# A minibinder interface with a collagen-like protein from Nocardia cyriacigeorgica

The starting design was a helical, 76-residue minibinder set against strands and loops of a collagen-like protein from Nocardia cyriacigeorgica. All structures and binding outcomes described here were computed, and none was measured experimentally.

Target, possibly one domain of the protein: MPLPGPPGPPGPPGDAGYEHIQDTPAATWTIPHAFGRMPLSLLVIVGGQQVIPDAEFPDPNTVTLTFAAPTAGRAELA

Starting design: SKEETKKFLIDILDMMKKDPNVDPDEVEKKKELIKNTDDIRSLPFKQTAQMIFAYLKQQPGIPPDVLEFFRALLAQ

Predicted structure:
């Protein structure tokens, strides 16, 4: 059975959220959501589980997540 | 106490509405989530606290004990 492909890219900012896919494990994920505003909703899934990494908000278009070890997974922002 | 924690987060959310980078409708949704949550260790509560903490880390002059409060809250 072939592996499923990755989810498609997120839609444009505005009414829609943003999905970040991190296929290559990294201790820092840089998420260029381009909302022009701070997202107040953040869902991070690692290995099928919700986790709460350290989040930073360096500018209105970016969220940075920091993990204790290189981590693959996904994030949904809104 | 739990009620003091919820009030503190709600007060910060209300302050955040003054920032043009923050959507006030989203703030009101998060205030309702906090009001309706009994378990401050729950994932929805901690996710909201996580985003408030991220906001505060970008603000100048935040007292270190406020930042430590959030670190402890998120570590539960």
């Amino acid at each position: 059975m072939p592996l499923p492909g990755p989810p498609g890219p997120p839609g444009p900012p505005g009414d829609a959220g943003y999905e970040h896919i991190q296929d290559t494990p990294a201790a820092t994920w840089t998420i260029p959501h381009a909302f022009g505003r701070m997202p107040l909703s953040l869902l991070v899934i690692v290995g099928g589980q919700q986790v709460i990494p350290d989040a930073e908000f360096p500018d209105p278009n970016t969220v940075t997540l920091t993990f204790a070890a290189p981590t693959a997974g996904r994030a949904e922002l809104a | 106490s739990k009620e003091e924690t919820k009030k503190f987060l709600i007060d910060i959310l209300d302050m955040m509405k003054k920032d043009p980078n923050v959507d006030p409708d989203e703030v009101e949704k998060k205030k309702e989530l906090i009001k309706n949550t009994d378990d401050i260790r729950s994932l929805p509560f901690k996710q909201t606290a996580q985003m408030i903490f991220a906001y505060l880390k970008q603000q100048p002059g935040i007292p270190p004990d406020v930042l430590e409060f959030f670190r402890a809250l998120l570590a539960q």

Binder helix 3 formed most of the interface. Its Q50 hydrogen-bonded to the backbone of target P53, M51 lay against target M38, P39, L40 and L42, and K57 paired with target D54 and E56. Binder K30, in helix 2, reached target L40 and S41, while binder loop residue N21 made a backbone hydrogen bond with target M38. Each trial was built on and compared with the best design so far, called the reference.

## Helices 2 and 3 across the target strands

In trial 1, the helix 3 mutation Q47R greatly reduced predicted binding. The glutamine had only grazed target L42, L43, Q50 and I52, and the variant could not be placed reliably. A long, charged side chain may be ill suited to this mostly nonpolar patch.

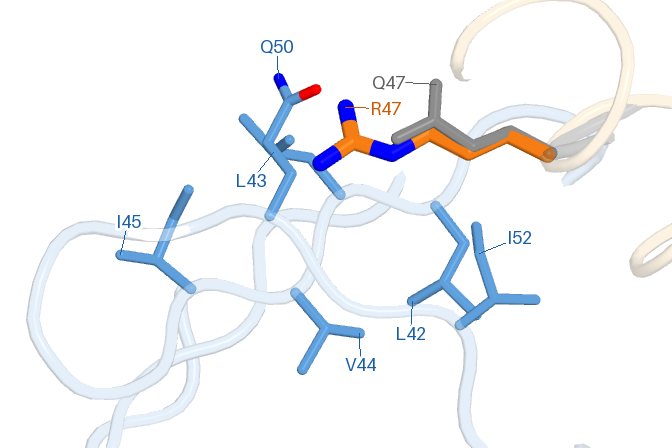
Q47R overlaid on the earlier pose, with the old side chain gray, the new one orange and target residues, including L42, L43 and I52, blue. Each close-up shows one of several predicted models, with close polar atoms joined by dashes; the description keeps to bonds found in a majority of the models.

Trial 2, K57Q, ranked far lower than the reference. The lysine had formed salt bridges with target D54 and E56 and a hydrogen bond to the target A55 backbone. Neutral glutamine cannot complement those acids, which may explain why no dependable pose emerged.

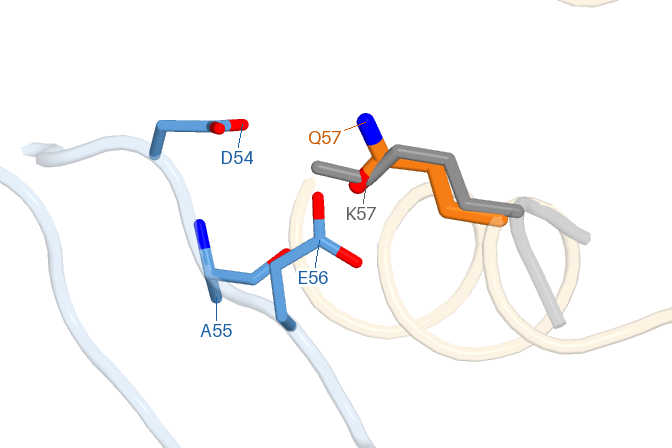
K57Q overlaid on the earlier pose beside target D54, A55 and E56.

Y55M, in trial 3, was predicted to diminish binding sharply. The helix 3 tyrosine had rested on target M38, whereas the variant's placement was uncertain. Flexible methionine was probably a poor substitute for the broad ring.

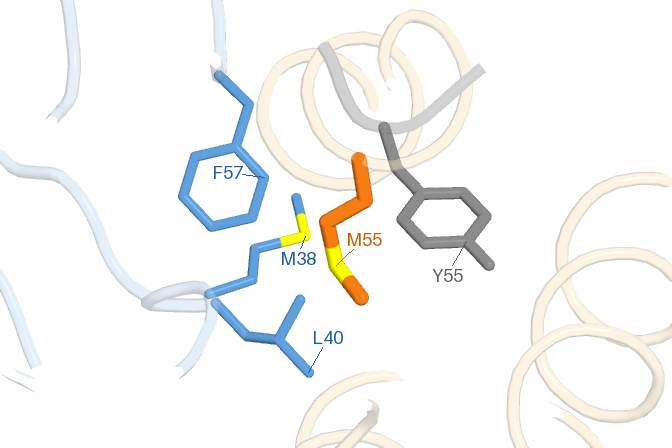
Y55M overlaid on the earlier pose near target M38, L40 and F57.

Trial 4, E26D in helix 2, scored far below the reference. The glutamate had merely brushed target L40 and S41, yet shortening it left no reliable pose. Such light contacts did not explain the loss.

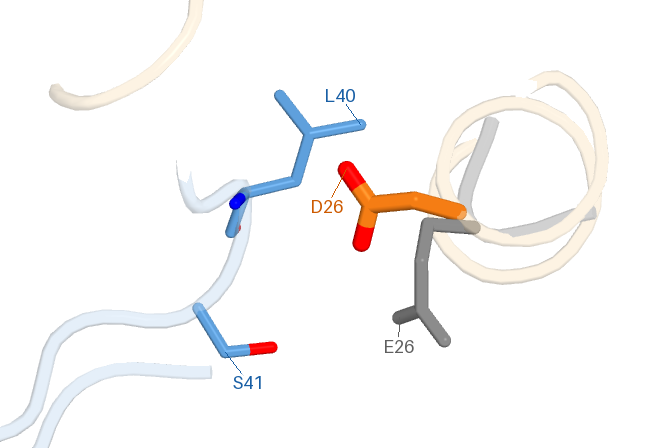
E26D overlaid on the earlier pose beside target L40 and S41.

Trial 5 combined K30A, Q50A and M51K and was expected to give a much weaker binder. The alanines removed side chains that had hydrogen-bonded to target S41 and P53, and the lysine introduced charge where methionine had met nonpolar residues. The pose became uncertain, and no single mutation could be blamed.

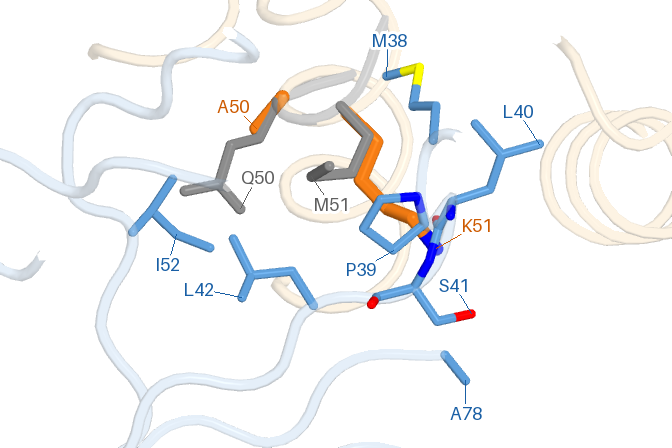
M51K and Q50A overlaid on the earlier pose near target M38, L40, L42 and I52.

In trial 6, Q47P improved predicted binding and became the reference. Unlike the loosely engaged glutamine, proline sat against target S41 and L43, and its backbone hydrogen-bonded to that of target L42. Binder T48 gained a hydrogen bond to the target L40 backbone, although binder K30 lost its bond to target S41. Proline is often tolerated near the start of a helix, and its compact ring may have let helix 3 approach the strand.

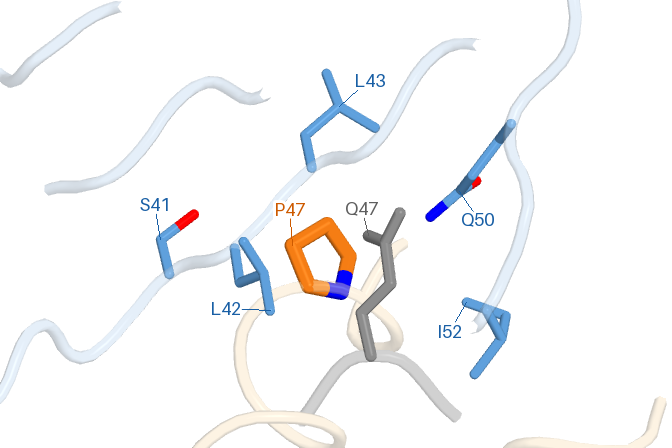
Q47P beside target S41, L42 and L43.

## The surfaces around target L40 and I52

Trial 7 introduced E26Y, V27I and L74A, which together ranked far lower. In binder helix 2, E26 had contacted target G14 and L40 and V27 had skimmed L40, while L74 in helix 4 had covered target I52. The variant had no well-defined pose. Added bulk in helix 2 or lost packing in helix 4 could have been responsible.

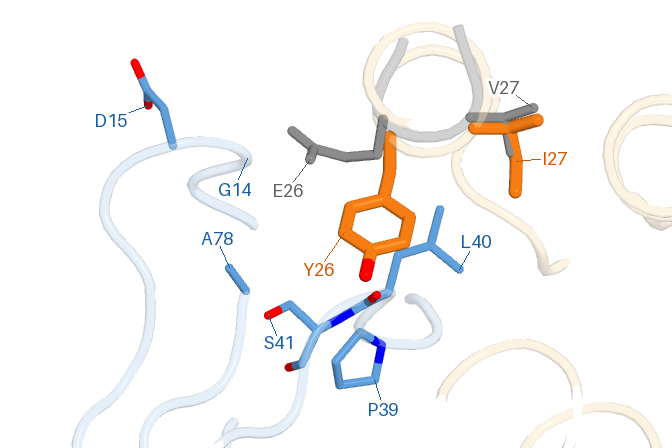
E26Y and V27I overlaid on the earlier pose near target G14 and L40.

F53H, in trial 8, left predicted binding essentially unchanged and was not retained. Neither ring at this helix 3 position made persistent contact with the target, consistent with the neutral result.

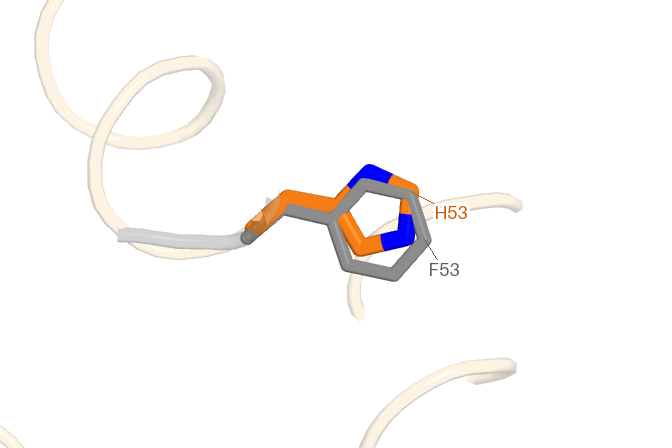
F53H, with no target residue near enough to be drawn.

In trial 9, Q50M scored far below the reference. The binder glutamine had lain against target L42 and I52 while hydrogen-bonding to the P53 backbone. Methionine offers similar length but no side-chain donor, a possible reason that the variant could not be positioned with confidence.

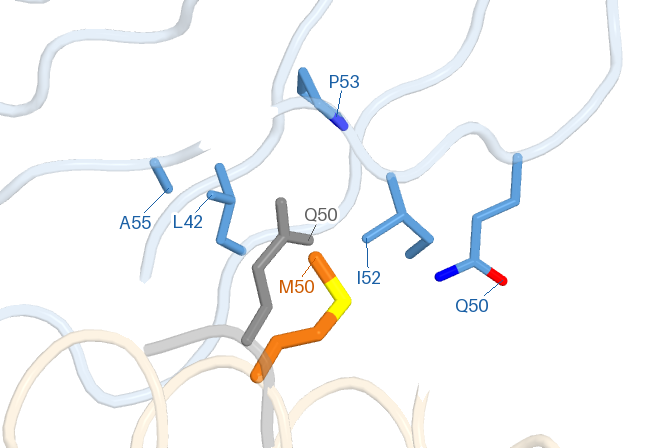
Q50M overlaid on the earlier pose near target L42, I52 and P53.

Trial 10, Q50W, also greatly reduced predicted binding. Tryptophan kept a hydrogen bond to target P53 and spread onto target L43, V44 and L65, but binder M51 and Q58 lost packing against target S41 and F57, respectively. The hydrogen bond alone therefore seemed insufficient, and glutamine's slim shape may also have mattered.

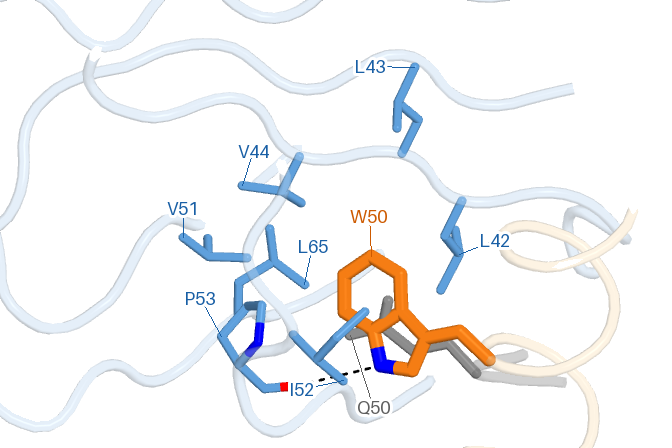
Q50W among target L42, V44, I52, P53 and L65.

E26Q, in trial 11, ranked higher and was carried forward. The glutamate had touched target G14 and L40, and glutamine kept the L40 contact. No new interaction explained the gain, although a neutral side chain of the same length may be easier to accommodate beside leucine.

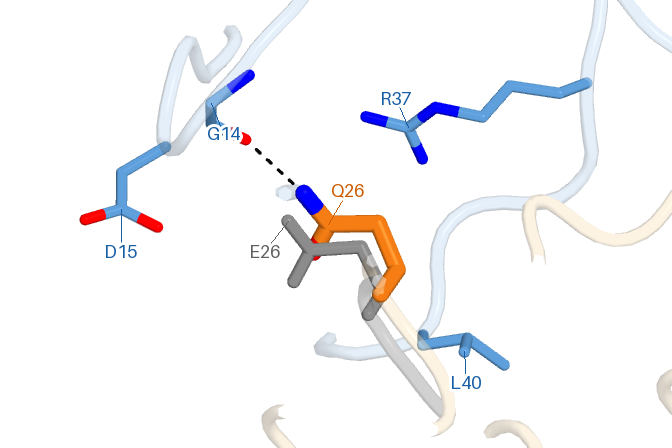
E26Q near target G14, D15, R37 and L40.

Trial 12, M51V, was predicted to boost binding and gave the next reference. Valine gave up target M38, retained P39 through L42 and reached F57. Packing on target F57 also passed from binder Q58 to binder A54. The shorter hydrophobic side chain may have allowed helix 3 to seat more closely.

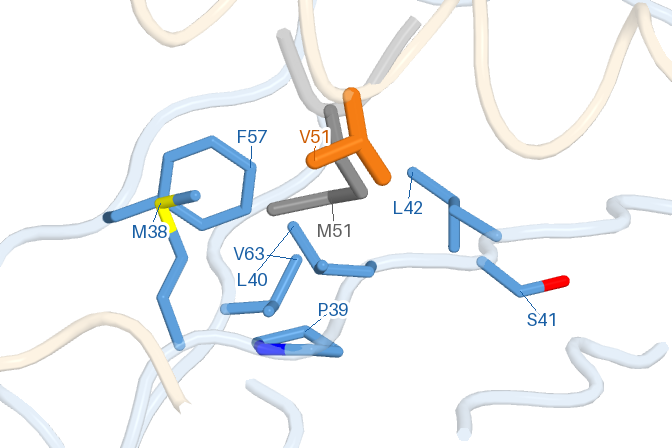
V51 and the methionine it replaced in M51V, among target P39, L40, L42 and F57.

## The ends of helix 3 and the flanking contacts

In trial 13, the reversion P47Q reduced predicted binding. Glutamine kept the backbone hydrogen bond with target L42 but no longer lay against S41, and binder Q50 lost its bond to target P53. This suggested that proline helped to position its neighbors.

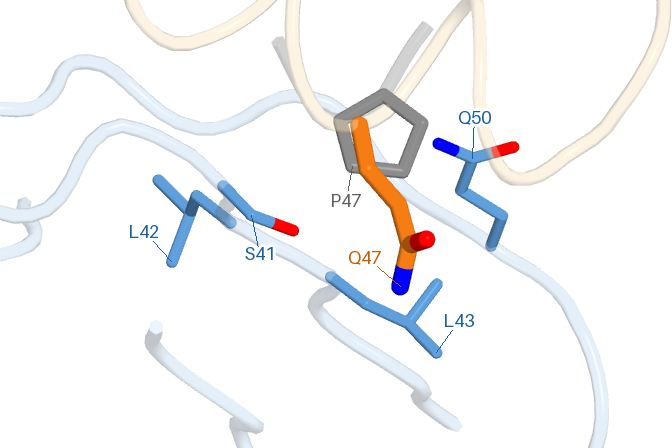
P47Q beside target S41, L42 and L43.

T48P, in trial 14, was expected to make a far weaker binder. The threonine had hydrogen-bonded to the target L40 backbone, and its replacement left no trustworthy pose. Proline has neither a hydroxyl nor a backbone NH to donate, and it may also have distorted helix 3.

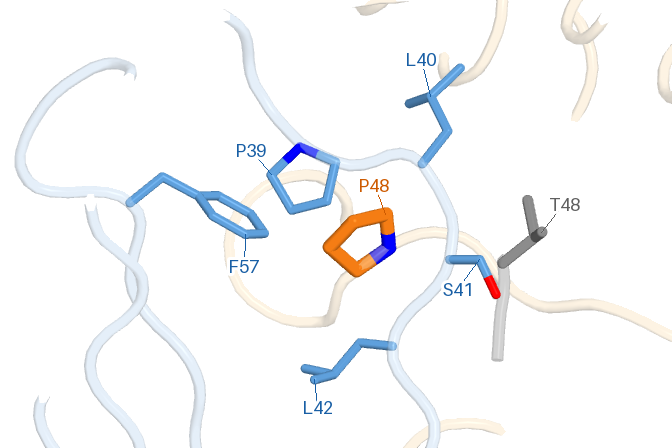
T48P overlaid on the earlier pose near target L40, S41 and L42.

Trial 15, Q58S, ranked about level with the reference and was not kept. The helix 3 glutamine had hydrogen-bonded to the target F57 backbone, whereas serine made no lasting contact. That bond thus appeared dispensable.

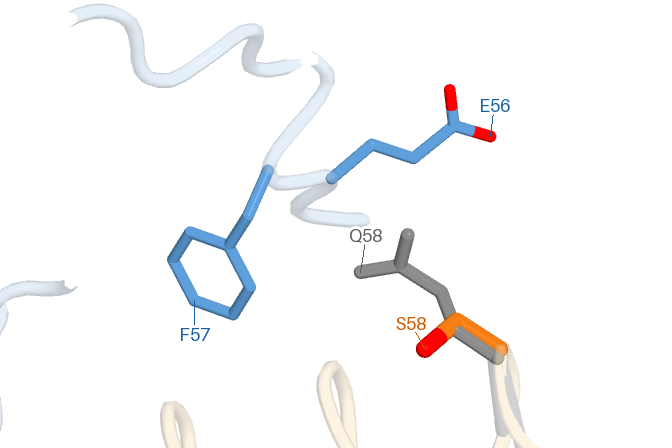
Q58S near target E56 and F57.

Trial 16 combined Q26D, K46S and L74M and scored far below the reference. Binder position 26 exchanged hydrogen bonds to target G14 and R37 for a salt bridge with R37. The serine lost the lysine's contact with target Q50, while the methionine stayed on target I52. The effects could not be separated, although aspartate at position 26 had also fared poorly alone.

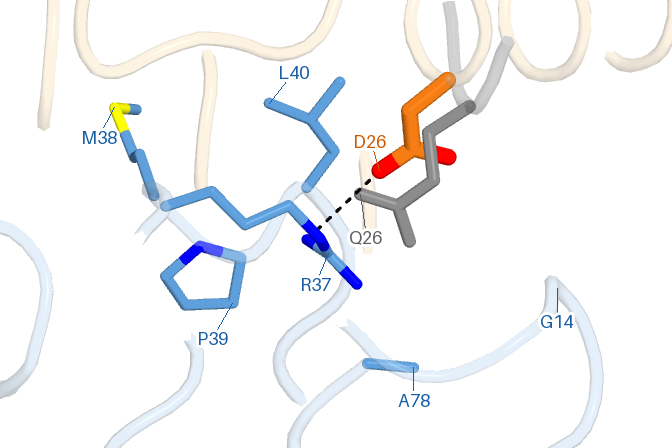
Q26D near target G14, R37 and L40.

In trial 17, L43P, P44S and F53H together improved predicted binding, and all were carried forward. Binder position 43 only grazed target Q50 before and after, and the other two positions made no sustained contact. Binder Q58 regained packing on target F57, but the contacts offered little explanation. Since F53H had been neutral in an earlier background, an altered start to helix 3 was a plausible but unproven cause.

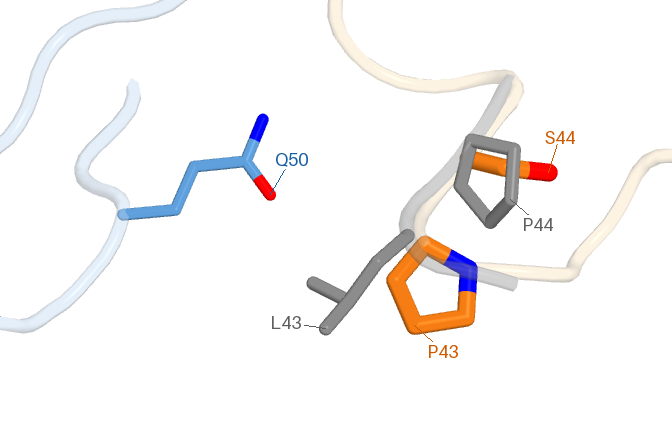
L43P and P44S near target Q50.

Trial 18 applied P47Q to this new reference and ranked lower. Glutamine still touched target L42 and L43, but the backbone hydrogen bond with L42 disappeared, as did the bond from binder T48 to target L40. Binder K30 regained its bond to target S41, evidently without compensating. Proline again appeared to support the hydrogen bonds around it.

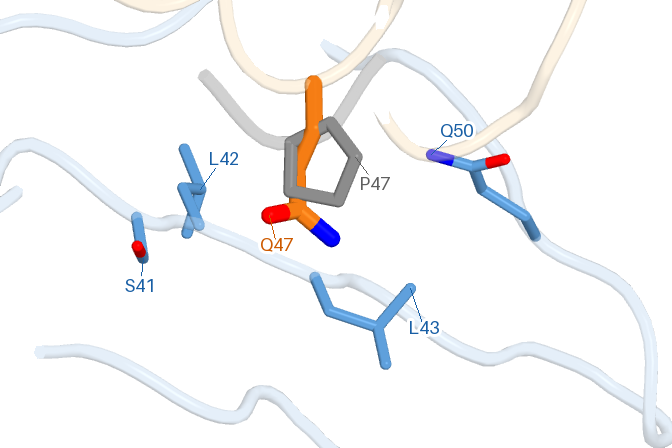
P47Q near target S41, L42, L43 and Q50.

## The complete interface

The best design came from trial 17 and carried E26Q, L43P, P44S, Q47P, M51V and F53H. It ranked far higher than the starting design, and its interface was predicted with confidence.

Final design: SKEETKKFLIDILDMMKKDPNVDPDQVEKKKELIKNTDDIRSPSFKPTAQVIHAYLKQQPGIPPDVLEFFRALLAQ

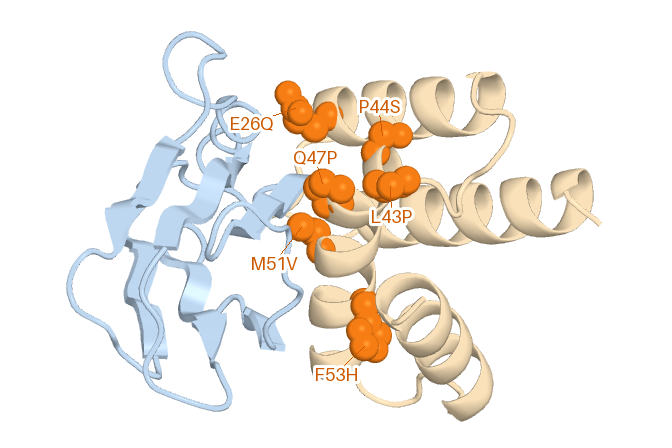
The final complex, with the target pale blue, the binder pale orange and side chains that differ from the start as orange spheres.

The predictions favored a binder helix seated against the target strand from L40 to L43 and hydrogen-bonded to exposed target backbone. On the binder, this meant proline at 47, a hydrogen-bonding threonine at 48, glutamine at 50 directed toward target P53, and a compact hydrophobic residue such as valine at 51. Around this core they favored an aromatic ring at 55 on target M38, a positive charge at 57 facing target D54, and neutral glutamine at 26 beside target L40. Binder positions 53 and 58 tolerated the substitutions tried, and proline at 43 with serine at 44 was supported only as part of a combination.

The predictions disfavored arginine or glutamine at binder position 47, proline at 48, methionine or tryptophan at 50, methionine at 55, glutamine at 57 and aspartate at 26. Neither broader packing nor a new salt bridge guaranteed a higher rank, and compact side chains that preserved the hydrogen bonds to the target backbone appeared to suit the center of this interface best.